User: The target is acidic phospholipase A2 CM-II-like isoform X1 from Anneissia japonica.

Target sequence: MQIIVSTLFLLLIHHGTSIYVGDWETGSPRRRSTRALDQFKSMVRCTTPHRHVLEAYNGYGCWCGFGGGGNPVDETDRCCMNHDQCYSEAIKKHVCSNTDVYIARYEFATTECRSDAASITCIEGSTNHPSHRKCALEICECDSQAALCFKTSSYDSKFLDHDRSACKAE

Starting minibinder: QEEEEEDEEDEEEEIEEEIQAIEFMMAILPKLIKQLRLNPDMDQEEAKKEIKKLRKVIKELEKELEELKEEEEQ

Here is the predicted structure of the unmutated complex.
């Protein structure tokens, strides 16, 4: 398994898709990014055809965006529900604090972006704070799972800006 | 088949998306602060530490947003 992962990583460097190592590939001062959201946005841009990721997903269904509740309206919304639960589990396990799930920075590599073969690999980043390393890796895995979930899920724009008063818990 | 126009359009779209991401975070972080302040299961000293971190992030985002909007206007 290590050999397979290493071989795929090396091969994917040459496929003309950006490889994100660390927080982002460029580090440009004018592109000073927001923390977790900017990282997650980059993952979703890799795994879906959407050019404007925030417009496509923020406010989708009952779970995509801040908060959430009730039954997910479709597969994409279930991805968002599972993503929210992933963050909550990291807090419950005391791997992350309540705020660290939103501001943790992590390193990852992507391959074959915008294709069916798109993949994401979380990399344990080098940081001055080893205690934050576990949280960053955990959040990276949460974000990766959601981005890959979006790749294989149906999307229906009628659920964008969904009226959340219609979301009923059962 | 890479065109200069398409590369410039992609860069402008990245700036707009970064602005949108910052604006989204700036709308969310105050709500998270409110949730931390009102959470009965959380230690008050721990909540104060988390809120202090969030307020620092908000200030950094405000500064970044101003810089990005100046760049967009040019």
């Amino acid at each position: 398994m290590q050999i397979i992962v290493s071989t795929l990583f090396l091969l994917l460097i040459h496929h003309g898709t950006s490889i994100y190592v660390g927080d982002w590939e460029t580090g440009s001062p004018r592109r000073r990014s927001t923390r977790a959201l900017d990282q997650f946005k980059s993952m979703v841009r890799c795994t879906t055809p959407h050019r404007h990721v925030l417009e496509a997903y923020n406010g989708y269904g009952c779970w995509c965006g801040f908060g959430g509740g009730g039954n997910p309206v479709d597969e994409t919304d279930r991805c968002c529900m599972n993503h929210d639960q992933c963050y909550s589990e990291a807090i419950k396990k005391h791997v992350c604090s309540n705020t660290d799930v939103y501001i943790a920075r992590y390193e990852f590599a992507t391959t074959e972006c915008r294709s069916d073969a798109a993949s994401i690999t979380c990399i344990e980043g080098s940081t001055n704070h080893p205690s934050h390393r576990k949280c960053a890796l955990e959040i990276c895995e949460c974000d990766s799972q959601a981005a890959l979930c979006f790749k294989t899920s149906s999307y229906d724009s009628k659920f964008l800006d969904h009226d959340r008063s219609a979301c009923k818990a059962e | 088949q890479e065109e200069e126009e398409e590369d410039e359009e992609d860069e402008e779209e990245e700036i707009e998306e970064e602005i949108q991401a910052i604006e989204f975070m700036m709308a969310i972080l105050p709500k998270l602060i409110k949730q931390l302040r009102l959470n009965p299961d959380m230690d008050q000293e721990e909540a104060k530490k988390e809120i202090k971190k969030l307020r620092k992030v908000i200030k950094e985002l405000e500064k970044e947003l101003e810089e990005l909007k100046e760049e967009e206007e040019q």

Expert: All structures and binding changes here are computed by a model, not measured.

User: In which direction does Phe24Leu + Leu36Val + Glu50Leu + Glu60Pro push predicted binding? Binder Phe24 rests on target Asn58, Leu36 on Asn98, and Glu50 hydrogen-bonds to Ser97 and Thr99. Glu60 makes no lasting contact.

Expert: Downward, so the starting design remains the current lead. The variant cannot be placed reliably. Leucine cannot make Glu50's side-chain hydrogen bonds, and proline may disrupt the third helix.

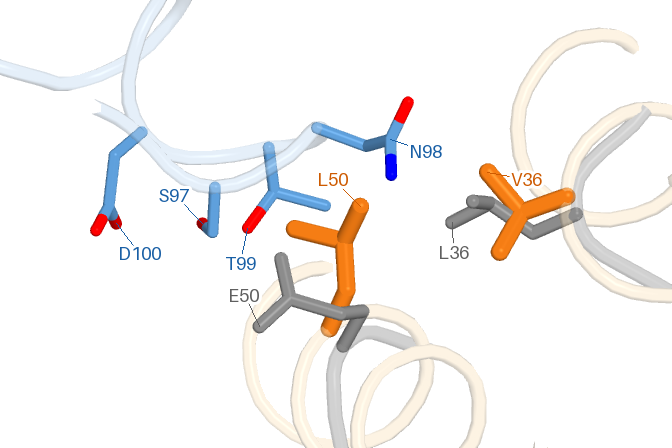
Glu50Leu and Leu36Val overlaid near target Ser97 to Asp100, with old side chains gray, new ones orange and target residues blue. In every panel, a dashed line is a polar contact in that particular model; the text goes by what most predictions agree on, which may be fewer bonds.

User: Is predicted binding enhanced by Glu5Asn + Asp7Gly + Glu8Asp + Leu54Ala? Only binder Leu54 has a steady contact, with target Thr99.

Expert: Yes, enhanced, and this becomes the current lead. The binder shifts: Ala54 only grazes target Thr99, while Glu50 gains a hydrogen bond to the Asn98 backbone and Lys53 one to Ser97. The smaller alanine may let the third helix settle, though its effect isn't isolated.

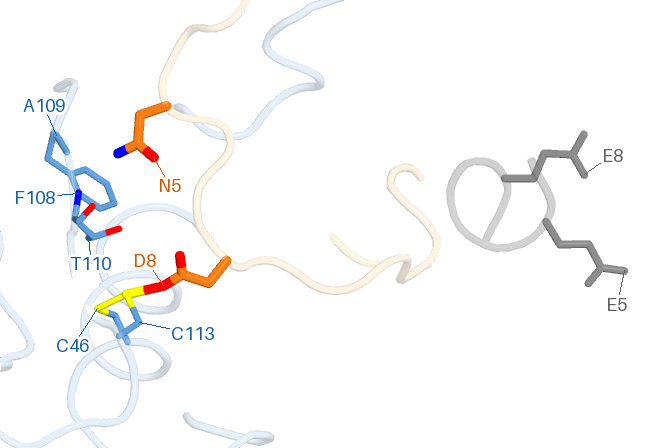
Glu5Asn and Glu8Asp overlaid near target Cys46, Phe108 and Cys113.

User: Would Glu12Gln + Met42Gln + Ala54Gly change predicted binding? Binder Glu12 has no regular partner, Met42 brushes target Asn98, and Ala54 brushes Thr99.

Expert: Yes, it is expected to bind more weakly, with no dependable placement. Glycine may loosen the third helix.

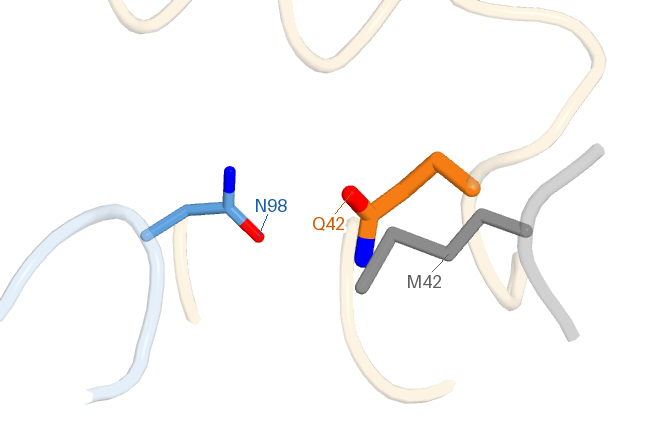
Met42Gln beside target Asn98.

User: True or false: Asp8Val + Glu18Arg + Leu29Lys + Glu71Gln would favor predicted binding. Binder Glu18 forms a salt bridge with target Arg35, Glu71 skims Arg32, and the others lack steady contacts.

Expert: False; it would strongly disfavor modelled binding, and the pose is uncertain. Arg18 could repel target Arg35 in this arrangement, or Lys29 could disturb the binder's own packing.

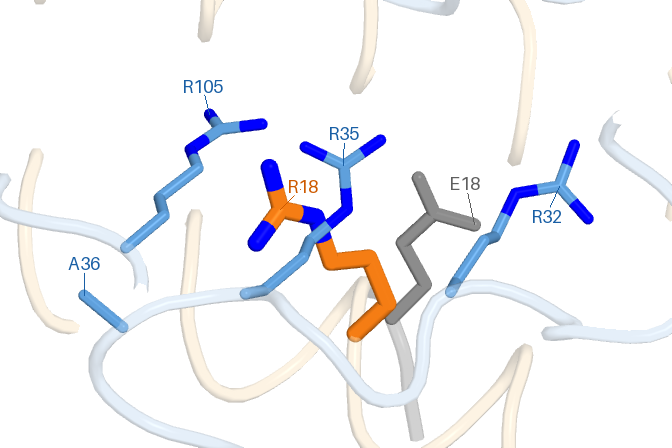
Glu18Arg overlaid near target Arg32 and Arg35.

User: Which way does Phe24Tyr + Glu50Leu + Ala54Gln + Glu64Gln push predicted binding? Binder Phe24 lies against target Leu37 and Leu54, Glu50 hydrogen-bonds along Ser97 to Thr99, Ala54 grazes Thr99, and Glu64 pairs with Arg35.

Expert: Sharply downward, without a trustworthy pose. Losing Glu50's hydrogen bonds is again a suspect, as is adding a hydroxyl beside the target's leucines.

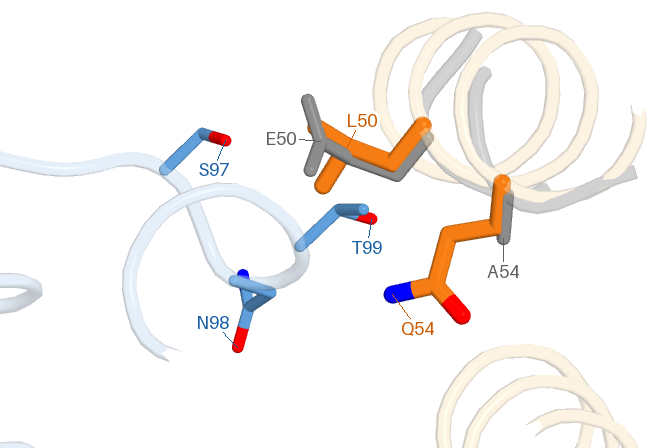
Glu50Leu and Ala54Gln overlaid near target Ser97, Asn98 and Thr99.

User: Does Glu50Ser + Val57Ile + Glu64Asp enhance predicted binding? Binder Glu50 and Glu64 have those same partners, and Val57 meets target Ile103.

Expert: No, it is greatly diminished, and no clear pose emerges. Serine is polar but probably too short to replace Glu50, although the other mutations may contribute.

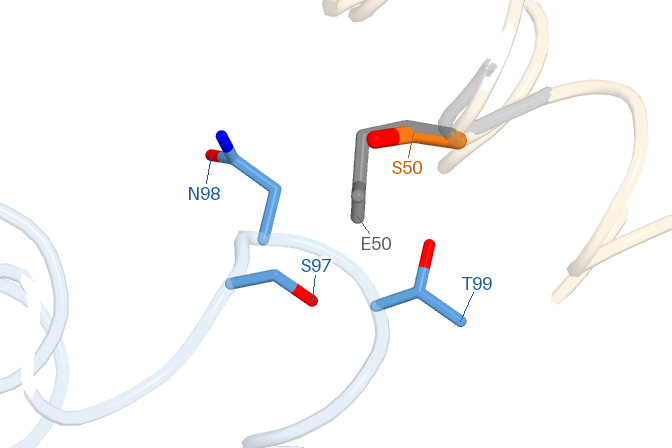
Glu50Ser overlaid near target Ser97, Asn98 and Thr99.

User: Would Ile28Trp + Lys31Trp + Ala54Ser bind any differently in the model? Binder Ile28 sits against target Phe66 and Tyr102, Lys31 against Phe66, and Ala54 just reaches Thr99.

Expert: Yes, more weakly, with its position unresolved. Tryptophans can suit aromatic surfaces, but these may crowd this one.

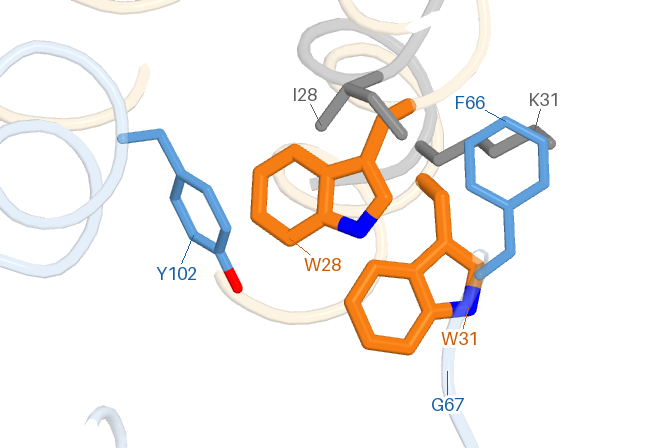
Ile28Trp and Lys31Trp near target Phe66 and Tyr102.

User: True or false: Asn5Tyr + Glu17Tyr + Leu32Phe would favor predicted binding. Binder Asn5 has no steady partner, Glu17 pairs with target Arg45, and Leu32 touches Thr99 and Tyr102.

Expert: False; it would disfavor modelled binding. In a shifted pose, binder Tyr5 skims target Arg51 and Arg114. Tyr17 lies against Lys41 and His52 and hydrogen-bonds to the Val53 backbone, while Phe32 adds contact with Phe66 and Asn98. The extra packing may not repay the lost salt bridge.

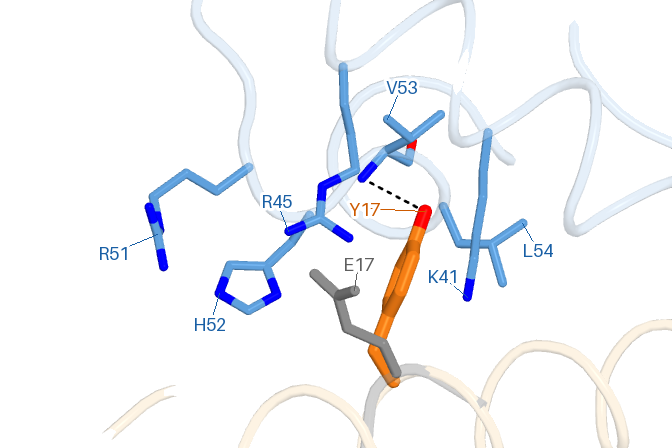
Glu17Tyr overlaid near target Lys41, Arg45, His52 and Val53.

User: Where does Glu2Asp + Asp10Asn + Gln20Arg + Ala54Leu send predicted binding? Binder Asp10 pairs with target Arg51, Ala54 grazes Thr99, and the others hold no contact.

Expert: Downward, with no reliable placement. The variant removes an acid and adds a base facing a largely positive surface, and restoring Leu54 may undo the earlier settling.

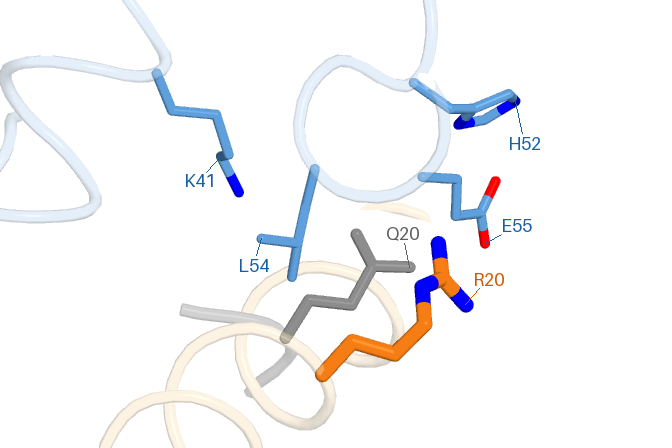
Gln20Arg near target Lys41, His52 and Glu55.

User: Is predicted binding enhanced by Asp10Pro + Glu17Ile + Glu18Tyr? These binder acids form salt bridges with target Arg51, Arg45 and Arg35, respectively.

Expert: No, it is heavily diminished, and the pose is in doubt. Abandoning all those charge pairs together is the likely cost.

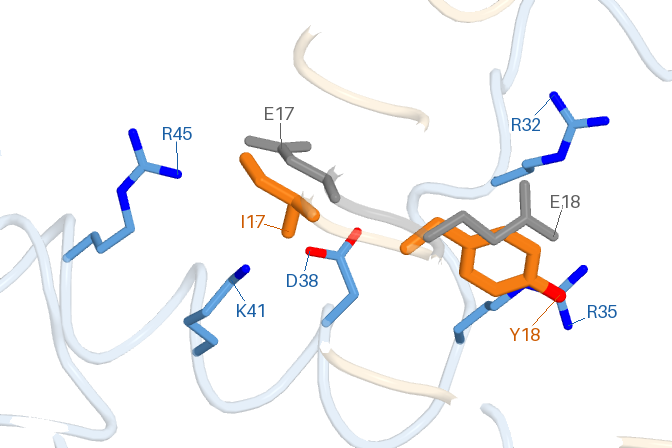
Glu18Tyr and Glu17Ile overlaid near target Arg35, Lys41 and Arg45.

User: Would Glu6Thr + Glu9Leu + Ile22Ala alter predicted binding? None of these binder residues touches the target consistently.

Expert: Yes, it is expected to bind more strongly, and becomes the current lead. As the pose shifts, binder Leu9 settles against target Arg45 and Arg51, Ala22 meets Arg35, and Gln20 hydrogen-bonds to Glu55. Leucine plausibly suits the hydrocarbon stems of those arginines.

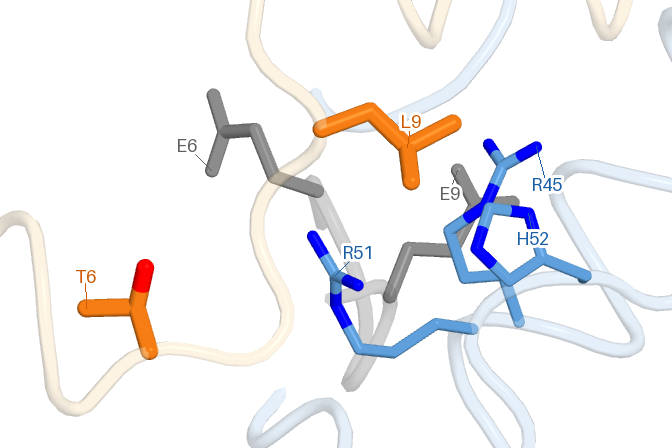
Glu9Leu and Glu6Thr overlaid near target Arg45, Arg51 and His52.

User: True or false: Gln1Asn + Glu3Asp + Glu17Asp would favor predicted binding. Only binder Glu17 is engaged, with a salt bridge and backbone hydrogen bond to target Lys41 and a hydrogen bond to His52.

Expert: True, and it takes over as the current lead. Binder Asp17 gives up those hydrogen bonds but forms salt bridges with both target Lys41 and Arg45. The shorter acid may fit better between them.

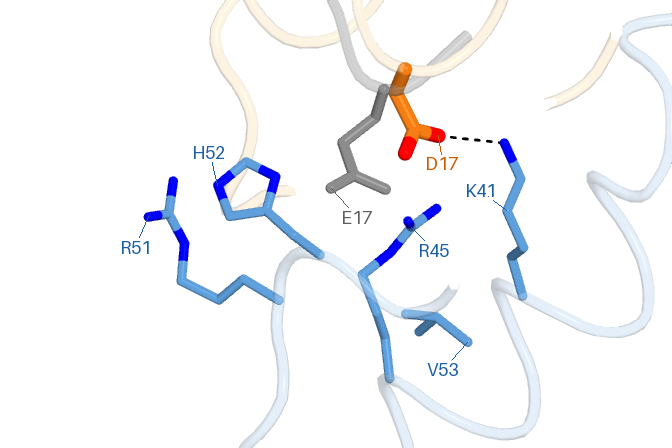
Glu17Asp near target Lys41, Arg45 and His52.

User: In which direction does Glu4Ala + Gln20Glu + Leu32Glu + Ala54Gly push predicted binding? Binder Glu4 is unengaged, Gln20 hydrogen-bonds to target Glu55, Leu32 nestles against Asn98, Thr99 and Tyr102, and Ala54 brushes Thr99.

Expert: Downward. Binder Glu20 pairs with target Lys41, and Glu32 touches Phe66 and hydrogen-bonds to Tyr102, but Phe24 leaves Gly65 and Leu9 leaves Arg51. Placing a charge against aromatic rings may cost more than the new bonds return.

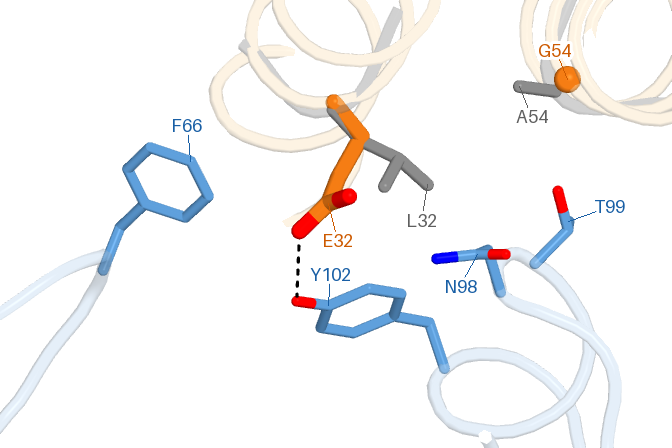
Leu32Glu and Ala54Gly near target Phe66, Thr99 and Tyr102.

User: Does Glu4Gln + Leu9Thr + Glu60Gln enhance predicted binding? Binder Glu4 has no partner, Leu9 rests on target Arg45 and Arg51, and Glu60 skims Arg31.

Expert: No, it is diminished. Binder Thr9 keeps no steady contact, Gln60 only skims target Ser33, and Phe24 loses Gly65. Threonine is probably too small and polar to replace leucine.

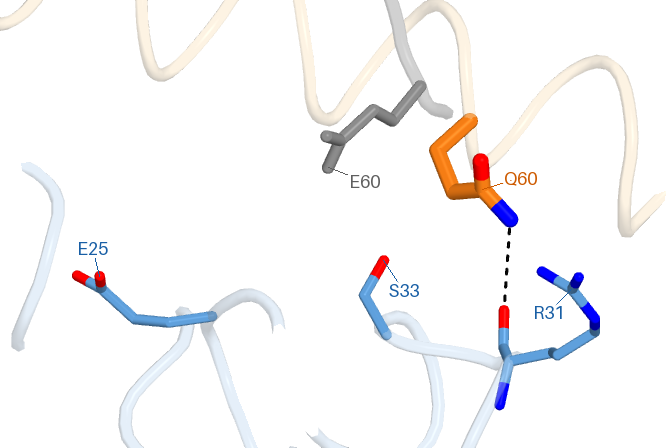
Glu60Gln near target Arg31 and Ser33.

User: Would Phe24Tyr + Lys53Met + Glu64Leu bind differently in the model? Binder Phe24 touches target Leu37, Leu54, Asn58 and Gly65. Lys53 pairs with Asp100, hydrogen-bonds to Ser97 and touches Thr99, while Glu64 hydrogen-bonds to Thr34.

Expert: Yes, far more weakly. The binder moves, its Tyr24 keeping only target Leu54 and Asn58, while Met53 meets Ile103 and Leu64 meets Leu37. The lost Asp100 salt bridge and reduced ring contact are plausible causes.

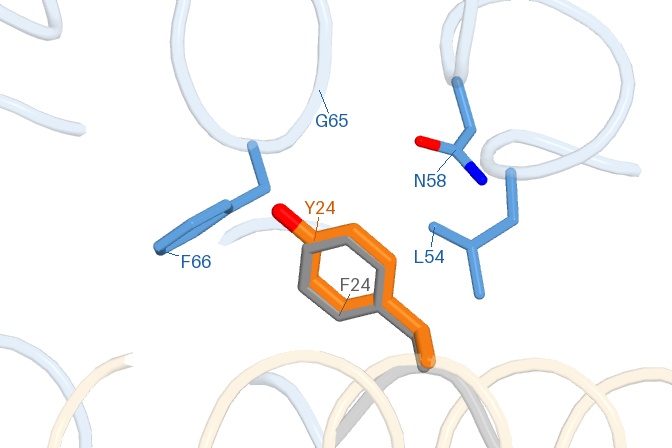
Phe24Tyr overlaid near target Leu54, Asn58 and Gly65.

User: True or false: Glu14Arg + Glu18Arg + Ala21Gly would favor predicted binding. Binder Glu14 has no steady contact, Glu18 leans on target Arg35, and Ala21 on Ala36 and Leu37.

Expert: True, making this the current lead. In a shifted pose, binder Arg14 lies against target His52 and forms a salt bridge with Glu55, Gly21 grazes Leu37 and Leu54, and Leu9 reaches Cys113 and Arg114. The new bridge may outweigh Arg18's closeness to the like-charged target Arg31. Glu18Arg also appeared in a much poorer variant, so its effect seems to depend on its company.

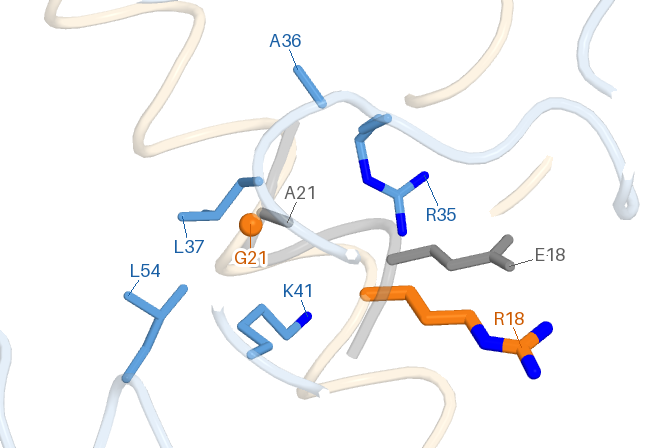
Ala21Gly and Glu18Arg near target Arg35, Ala36 and Leu37.

User: Which way does Leu9Lys + Asp17Asn + Phe24Met + Lys53Phe push predicted binding? Binder Leu9 contacts target Cys46, Cys113 and Arg114, and Asp17 hydrogen-bonds to His52 near Glu55. Phe24 covers Asn58 and Gly65, while Lys53 pairs with Asp100 and touches Thr99 and Ile103.

Expert: Steeply downward, with no credible pose. Binder Lys9 would bring positive charge toward target Arg114, and Phe53 cannot pair with Asp100, but the causes can't be separated.

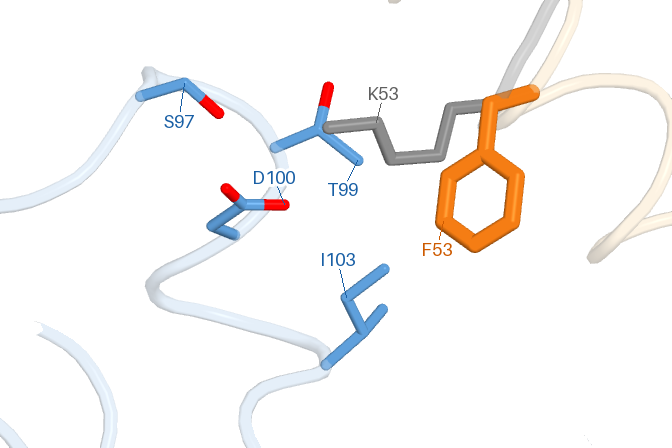
Lys53Phe overlaid near target Thr99, Asp100 and Ile103.

User: Is predicted binding enhanced by Glu2Asp + Asp10Ser + Glu64Gln + Glu70Ala? Binder Glu2 skims target Arg51, Asp10 pairs with Arg31 and Arg45 and hydrogen-bonds to Ser42, Glu64 pairs with Arg35, and Glu70 is unengaged.

Expert: No, it is essentially unaltered, and the current lead stays. Binder Ser10 disengages and Gln64 only brushes target Thr34, but the pose shifts so that Asp8, Leu9 and Glu13 engage Arg51. These contacts may offset the losses.

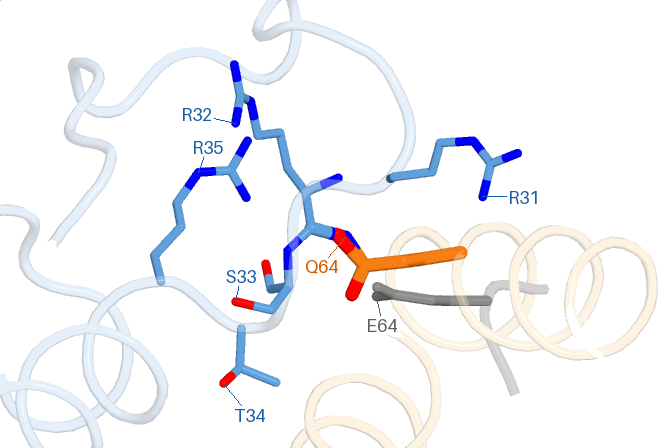
Glu64Gln near target Thr34 and Arg35.

User: Which design is best overall, and what does this target want?

Expert: The best is the variant that added Glu14Arg + Glu18Arg + Ala21Gly. It is predicted to bind far better than the start, with a confidently modelled interface.

Its sequence: NEDENTGDLDEEERIEDRIQGAEFMMAILPKLIKQLRLNPDMDQEEAKKEIKKARKVIKELEKELEELKEEEEQ

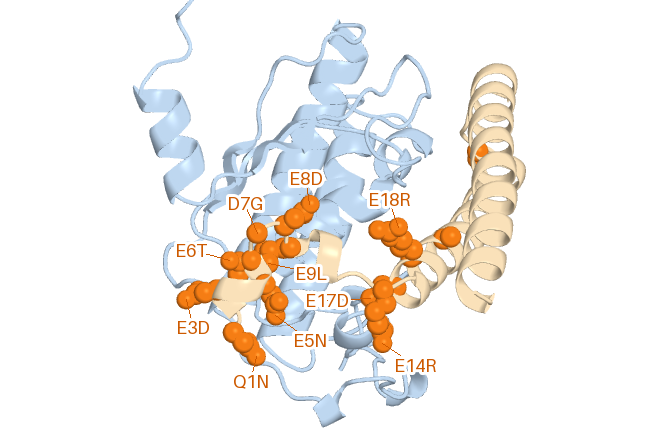
The final complex, with the target pale blue, the binder pale orange and side chains that differ from the start as orange spheres.

Mutations always came in groups, so preferences at single positions are inferences. On the binder's second helix, the predictions favor hydrophobic side chains of the existing size: Phe24 over target Asn58 and Gly65, Met25 against Leu37, and Ile28 and Leu32 around Phe66 and Tyr102.

On the third helix, they favor Glu50 hydrogen-bonding to target Ser97 and Thr99, Lys53 pairing with Asp100, a small alanine at 54, and Val57 against Ile103. Every variant replacing binder Phe24, Leu32, Glu50 or Lys53 fares worse.

Nearer the binder's N-terminus, they favor a hydrophobic Leu9, Asp17 beside target His52, Arg14 reaching Glu55, and acids facing Lys41, Arg45 and nearby arginines. The salt bridges of binder Asp10 and Glu64 appear dispensable when other contacts compensate.

The predictions argue against stripping the acids at binder positions 10, 17 and 18 together, putting a polar residue at 9, or adding bulk or negative charge against the target's Phe66 and Tyr102.